# Side-chain replacements in a nanobody against a Pseudomonas galactosyldiacylglycerol synthase

The target is a Pseudomonas galactosyldiacylglycerol synthase, or possibly one domain of it, and the binder is a 118-residue nanobody.

Target sequence: MNHSIMGVVPDEDFASFEEALPLSTQELMEIMGWEKLQDCVFDYLLTEEQVSEIEDATGQKMPPHLNLFLTSHE

Starting nanobody: QVQLVESGGGLVQAGGSLRLSCAASGFTSYHSTMAWFRRAPGKEREFVAAIKLYTGSTFYTDSVKGRFTISRDHAKNTVSLQMNSLRPEDTAVYYCATWDYYRNEFYWGQGTRVTVSA

Structure prediction before any mutation:
């Protein structure tokens, strides 16, 4: 399972940012508070705290002016 | 308002095929996933398959892999579930659903009944 952050400019309907996350699904379960691994098949708007936790875990920096959501794919 | 309308359910013999369709309207950019769930008699609703609208990525529960195929028509916001090699344990009411990642909620269709006879 591969994970990415996608960013959408508020009030727009396409992604203007996408970056892969070098995190396991298990690591994301802890950050996202998922109860089941299959919860990763849906998309989630990230809170400021979750973005910070992801930035801390990966060393990446995320743009602050986008709606950021977590998405996954095989 | 999001509206989801399923169709294509019915009675089929084991080993047969059915194709379910879900017509969707009222989507925003926050509706990023369409999915099929099913509820068998006396059981909880369970995940069957999903397709990501931004990427086209698909997911399947293990019991349907290789037998079911989820697909979408981008122009009409229609999602289909092709069900092949049907088994009696596939008997259920099948629900189309979409996830709104901004509101953290599912929107559900009314369901379509699939009965697979031995």
């Amino acid at each position: 399972m591969n994970h990415s952050i996608m960013g959408v400019v508020p009030d727009e309907d396409f992604a203007s940012f996408e970056e892969a996350l070098p995190l396991s699904t298990q690591e994301l379960m802890e950050i996202m508070g998922w109860e089941k691994l299959q919860d990763c098949v849906f998309d989630y708007l990230l809170t400021e705290e979750q973005v910070s936790e992801i930035e801390d875990a990966t060393g990446q920096k995320m743009p602050p002016h986008l709606n950021l959501f977590l998405t996954s794919h095989e | 308002q999001v509206q989801l309308v399923e169709s294509g359910g019915g009675l089929v013999q084991a080993g047969g095929s059915l194709r379910l369709s879900c017509a969707a309207s009222g989507f925003t950019s926050y509706h990023s996933t369409m999915a099929w769930f099913r509820r068998a008699p006396g059981k909880e609703r369970e995940f069957v398959a999903a397709i990501k609208l931004y990427t086209g990525s698909t997911f399947y529960t293990d019991s349907v892999k290789g037998r079911f195929t989820i697909s979408r028509d981008h122009a009409k916001n229609t999602v289909s579930l092709q069900m092949n090699s049907l088994r009696p344990e596939d008997t259920a009411v099948y629900y189309c659903a979409t996830w709104d990642y901004y509101r953290n909620e599912f929107y559900w269709g009314q369901g379509t009944r699939v009965t697979v006879s031995a």

The site centers on target Val41 and the adjoining loop of Phe42, Asp43, Tyr44 and Leu45. The target also contributes the strand residues Met6, Phe69, Thr71, Ser72 and His73, and its terminal Glu74. Numbering is sequential along each chain, not by an antibody scheme, and residues are the binder's unless attributed to the target.

All structures and outcomes are computed, without experimental support. Each variant is built from and compared with the incumbent, the best design so far.

## K52N

The first variant models K52N in CDR2, which appears to enhance binding. Lys52 forms a salt bridge with target Asp43 and hydrogen bonds to target Val41, Thr71 and Ser72, whereas Asn52 only hydrogen-bonds to target Asp43. These sparser contacts do not explain the gain. The variant becomes the incumbent.

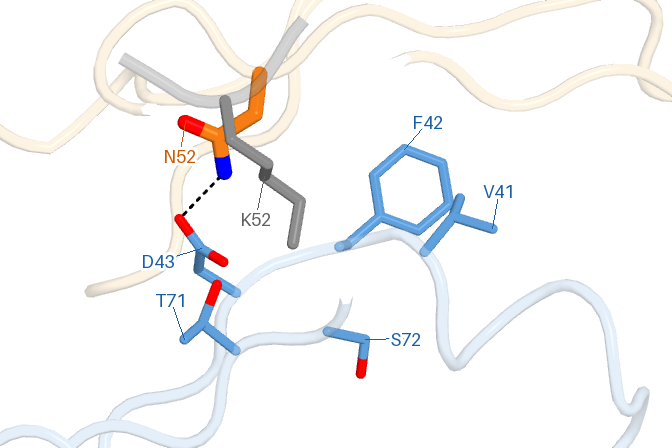
K52N near target Val41, Asp43, Thr71 and Ser72, with the old side chain gray, the new one orange and target residues blue. Dashes in these pictures mark polar contacts in a single prediction; the text follows the consensus of the predictions, so the two can differ.

## Y101M

With Y101M in CDR3, predicted binding is level with the incumbent. Methionine lies against target Asp43 and Phe69, as tyrosine does, and adds a backbone hydrogen bond with target Leu45. The ring seems dispensable, but the replacement is not retained.

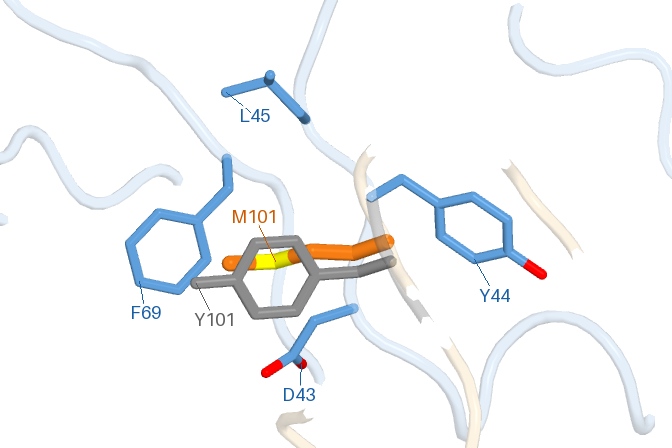
Y101M beside target Asp43, Tyr44, Leu45 and Phe69.

## S32T

In a word, the prediction for S32T is neutral. Serine and threonine both hydrogen-bond from CDR1 to target Asp43, suggesting that their shared hydroxyl serves equally well. The incumbent keeps Ser32.

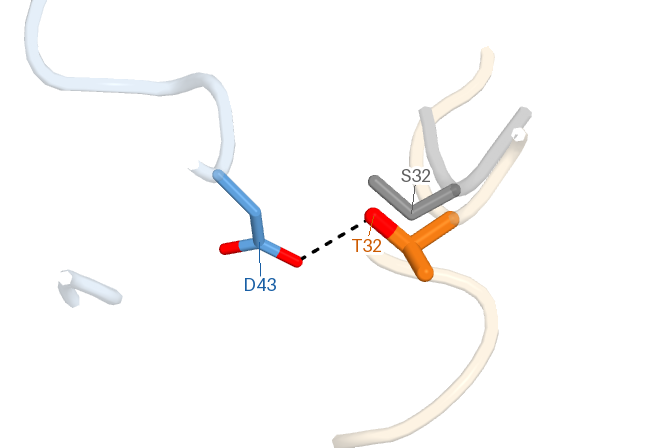
S32T next to target Asp43.

## A35L+N52R+T58Y+F59I

A35L+N52R+T58Y+F59I brings a large predicted impairment and is set aside. In the incumbent, Asn52 hydrogen-bonds to target Asp43, Phe59 rests on target Met1, Val41, Ser72 and His73, and Ala35 and Thr58 only graze the surface. The variant cannot be placed reliably on the target, so contacts cannot explain the loss.

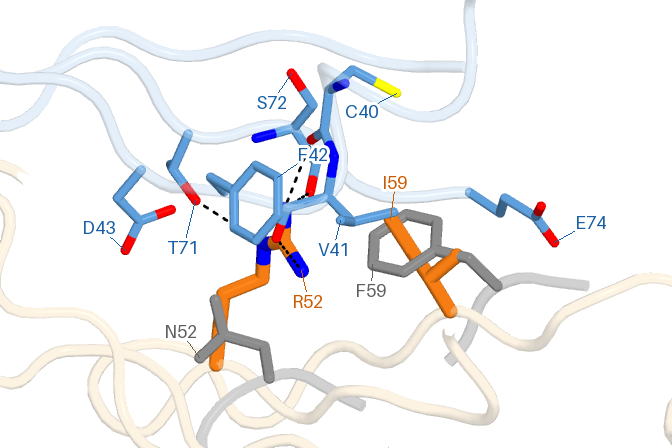
F59I and N52R with target Val41, Phe42, Asp43 and Ser72.

## Y101M+N104L

Modeled together, the CDR3 replacements Y101M+N104L appear to enhance binding greatly. Asn104 scarcely reaches target Tyr44, whereas Leu104 packs against it, a suitable pairing of a nonpolar side chain with an aromatic one. Met101 again hydrogen-bonds to target Leu45 through its backbone. Since Y101M alone is neutral, the gain points to Leu104, at least alongside Met101. Both replacements are carried forward.

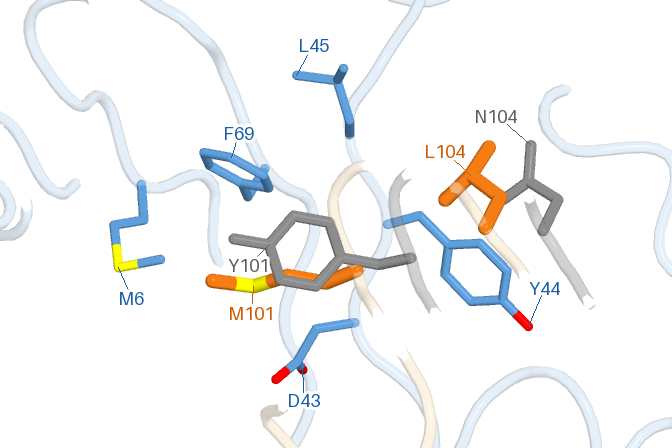
Y101M+N104L among target Asp43, Tyr44, Leu45 and Phe69.

## W99M

With W99M in CDR3, predicted binding falls below the incumbent. Both side chains contact target Phe42 and Tyr44, but only tryptophan hydrogen-bonds to the backbone of target Asp43. Methionine lacks the indole NH and its broad aromatic face, and either could matter. Trp99 stays.

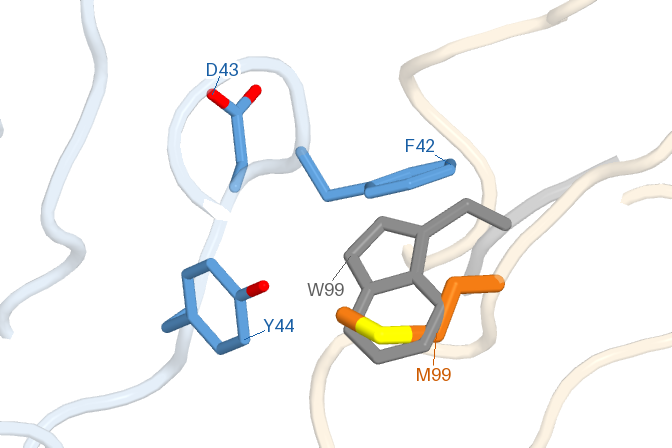
W99M against target Phe42, Asp43 and Tyr44.

## F59L+F106M

The computed verdict on F59L+F106M is, in short, worse. In CDR2, Leu59 keeps target Val41 but exchanges target Met1 for Gln38, while Met106 in CDR3 still meets target Phe42. Reduced aromatic surface may be responsible, though the replacements are not separated. Neither is kept.

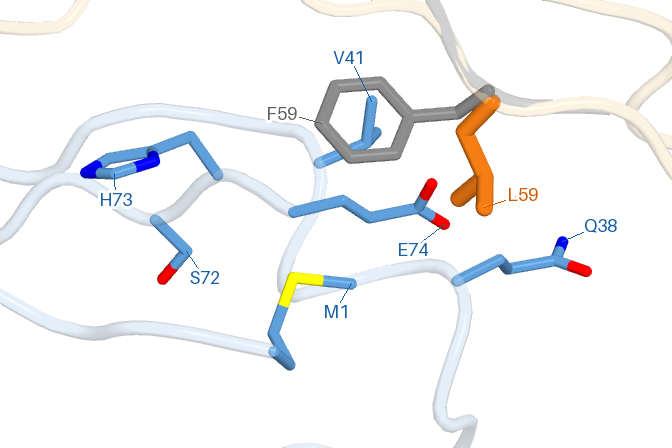
F59L near target Met1, Gln38 and Val41.

## S57M+M101D

S57M+M101D is a severe predicted impairment, and the incumbent stands. Met57 gains packing against target Met1, Cys40, Val41 and His73. Asp101 preserves methionine's contacts but brings a negative charge close to target Asp43, which loses its hydrogen bond with Ser32. Repulsion is a plausible cause, although M101D is not tested alone.

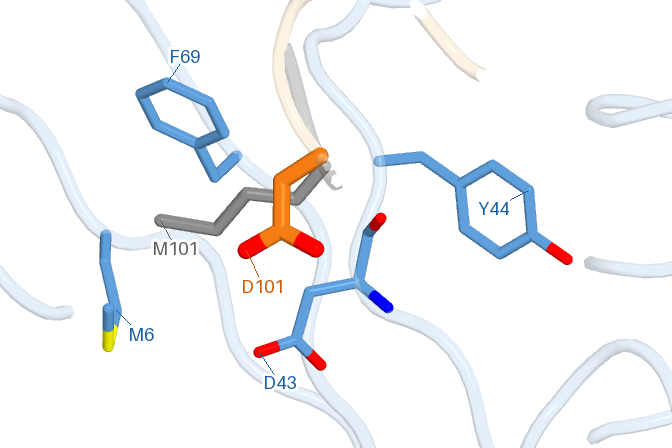
M101D with target Met6, Asp43, Tyr44 and Phe69.

## S57N+W99L

As modeled, S57N+W99L appears to impair binding. Asn57 makes firmer contact with target His73 than serine does. Leu99 still touches target Phe42 and Tyr44 but gives up the hydrogen bond to the backbone of target Asp43. This resembles W99M, though Asn57 may also contribute. The pair is dropped.

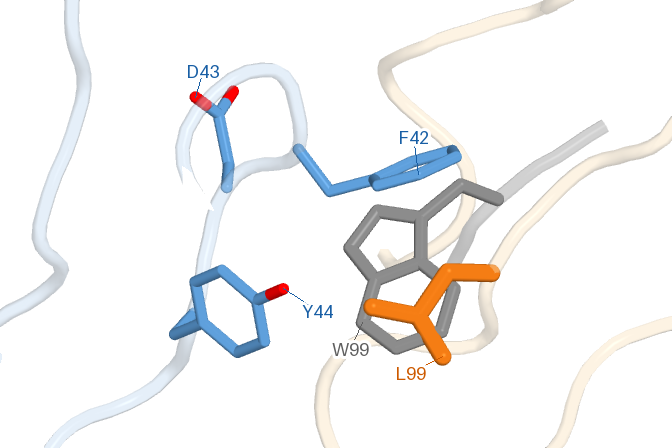
W99L beside target Phe42, Asp43 and Tyr44.

## Y30S+N52K+T55D+S57Y

With Y30S+N52K+T55D+S57Y, predicted binding rises above the incumbent. In CDR2, Lys52 restores the salt bridge to target Asp43 and hydrogen bonds to target Thr71 and the backbones of target Val41 and Ser72. Asp55 hydrogen-bonds to target His73, where threonine has no stable partner. Tyr57 covers target His73 and Glu74, which serine only brushes, and bonds to the latter's backbone. In CDR1, Ser30 gives up tyrosine's contact with target Phe69.

Broader engagement of the target's C-terminal end may explain the gain, but no single replacement can be credited, particularly as asparagine outranks lysine in the starting background. All four enter the incumbent.

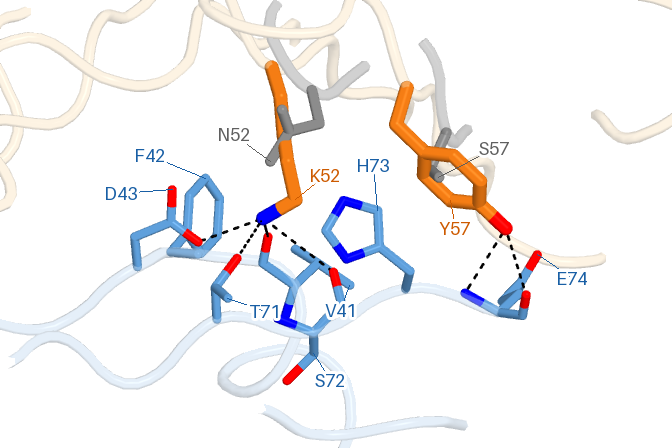
N52K and S57Y with target Asp43, Thr71, His73 and Glu74.

## T33I+Y54R+Y57S+L104Q

Put briefly, T33I+Y54R+Y57S+L104Q is predicted to be far worse. Ile33 keeps threonine's contact with target Phe42. Arg54 stays on target Met6 but loses tyrosine's hydrogen bonds to target Asp43 and Thr71, and Ser57 largely withdraws from target His73 and Glu74. Gln104 remains against target Tyr44 and adds a hydrogen bond to the backbone of target Leu45. The CDR2 losses and a more polar position 104 could each contribute, and the set is rejected.

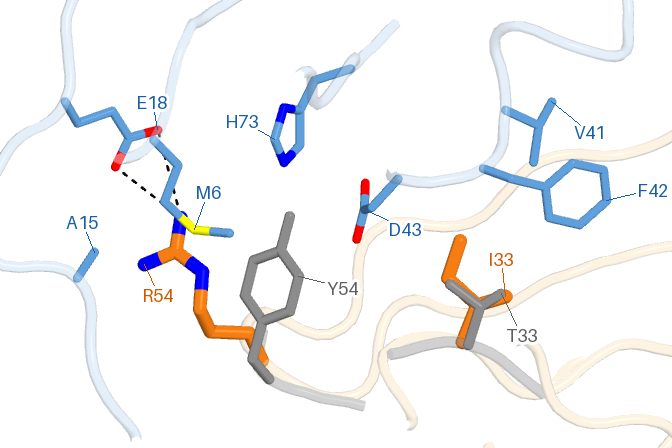
Y54R and T33I near target Met6, Phe42 and Asp43.

## Y102R

Y102R in CDR3 is a predicted impairment. Arginine keeps tyrosine's contact with target Phe69 and adds target Leu45, so no lost contact explains the result. A charge may be poorly accommodated beside these nonpolar residues. Tyr102 remains.

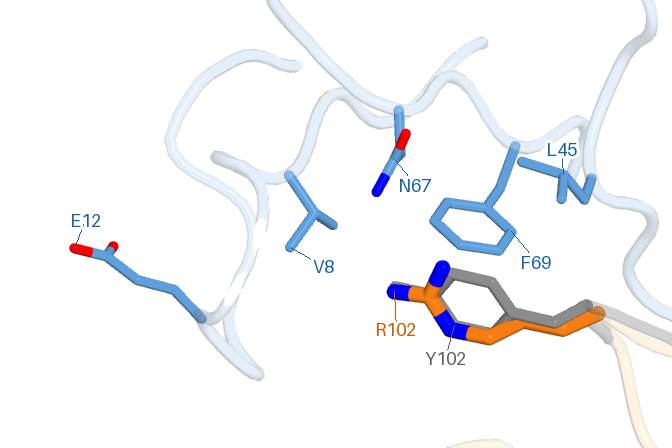
Y102R among target Val8, Leu45, Asn67 and Phe69.

## F106W

The model of F106W suggests weakened binding. Tryptophan still contacts target Phe42, but the binder's Thr33, Ala35 and Phe37 all lose touch with it. The larger ring probably disturbs this shared packing, and Phe106 is retained.

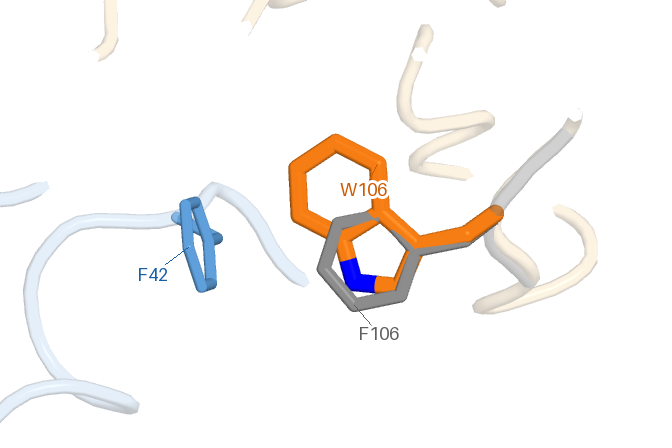
F106W next to target Phe42.

## W99L

With W99L alone, predicted binding drops far below the incumbent. Leucine again contacts target Phe42 and Tyr44 without bonding to the backbone of target Asp43. New hydrogen bonds from Ser32 and Thr33 apparently fail to compensate, supporting a specific role for the indole. The incumbent is unchanged.

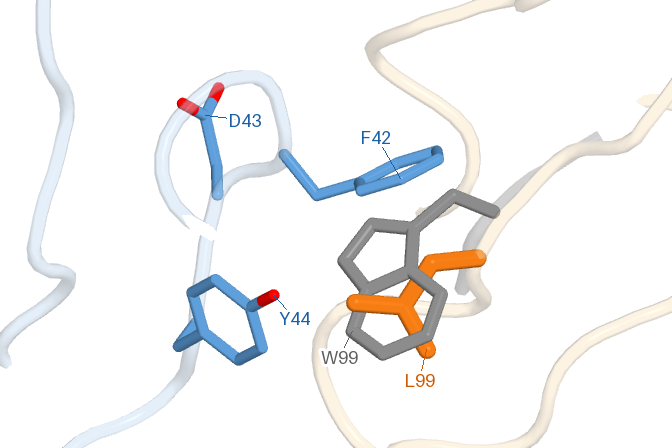
W99L with target Phe42, Asp43 and Tyr44.

## Y57F

The prediction for Y57F is best summarized as neutral. Phenylalanine stays against target His73 but loses both packing and the hydrogen bond with target Glu74. The hydroxyl therefore seems to add little, although the incumbent keeps Tyr57.

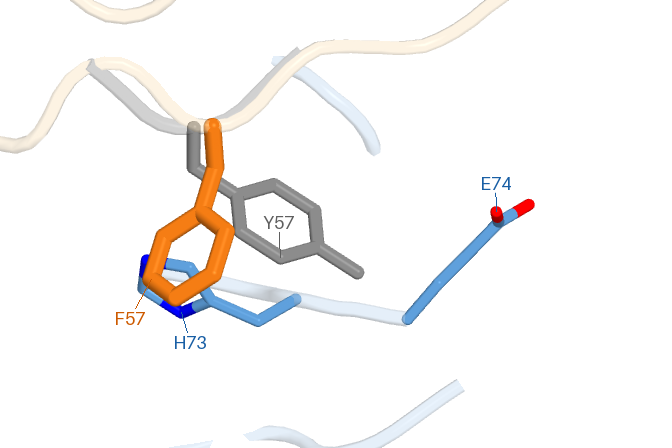
Y57F beside target His73 and Glu74.

## M34L+D55S+Y57S+M101Y

M34L+D55S+Y57S+M101Y amounts to a large predicted impairment and is not adopted. Ser55 loses the hydrogen bond to target His73, and Ser57 surrenders the ring's packing on target His73 and Glu74. Tyr101 keeps methionine's contacts, while position 34 has no lasting contact in either form. A looser CDR2 interface is a reasonable inference, though the other replacements may matter too.

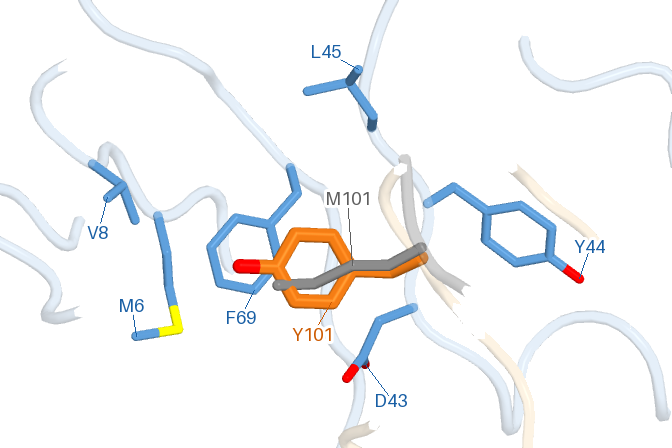
M101Y near target Asp43, Tyr44, Leu45 and Phe69.

## The highest-ranked design and the target's preferences

The best design carries Y30S+T55D+S57Y+Y101M+N104L, with position 52 back at lysine, and is predicted to bind far better than the start.

Final nanobody: QVQLVESGGGLVQAGGSLRLSCAASGFTSSHSTMAWFRRAPGKEREFVAAIKLYDGYTFYTDSVKGRFTISRDHAKNTVSLQMNSLRPEDTAVYYCATWDMYRLEFYWGQGTRVTVSA

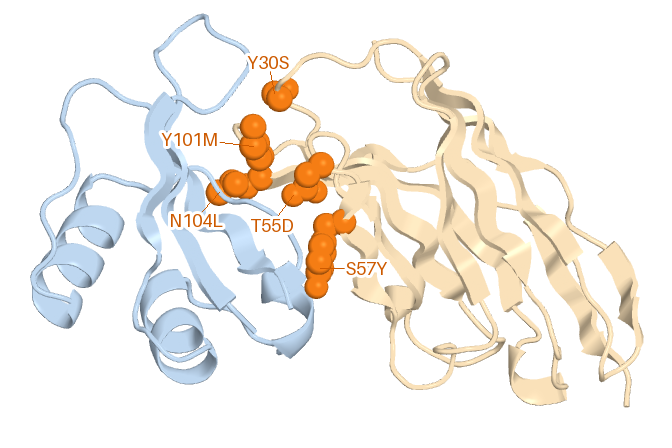
The final complex, with the target pale blue, the binder pale orange and side chains that differ from the start as orange spheres.

The predictions favor nonpolar packing around target Phe42 and Tyr44. Trp99 contacts both and hydrogen-bonds to the adjacent backbone, and neither methionine nor leucine matches it. Leucine suits position 104 against target Tyr44, while Phe106 shares target Phe42 with the binder's Thr33, Ala35, Phe37 and Phe47.

In CDR2, the favored combination has Lys52 and Tyr54 bonding to target Asp43 and Thr71, Asp55 and an aromatic residue 57 engaging target His73, and Phe59 covering target Val41. This support comes from grouped replacements, and lysine is not preferred in every background. Serine or threonine at 32, tyrosine or phenylalanine at 57, and tyrosine or methionine at 101 fare similarly when exchanged singly.

The predictions disfavor tryptophan at 106, arginine at 102 and loss of the indole at 99. Less certainly, they also argue against an acidic residue 101 beside target Asp43 and against stripping CDR2 of its contacts with target His73.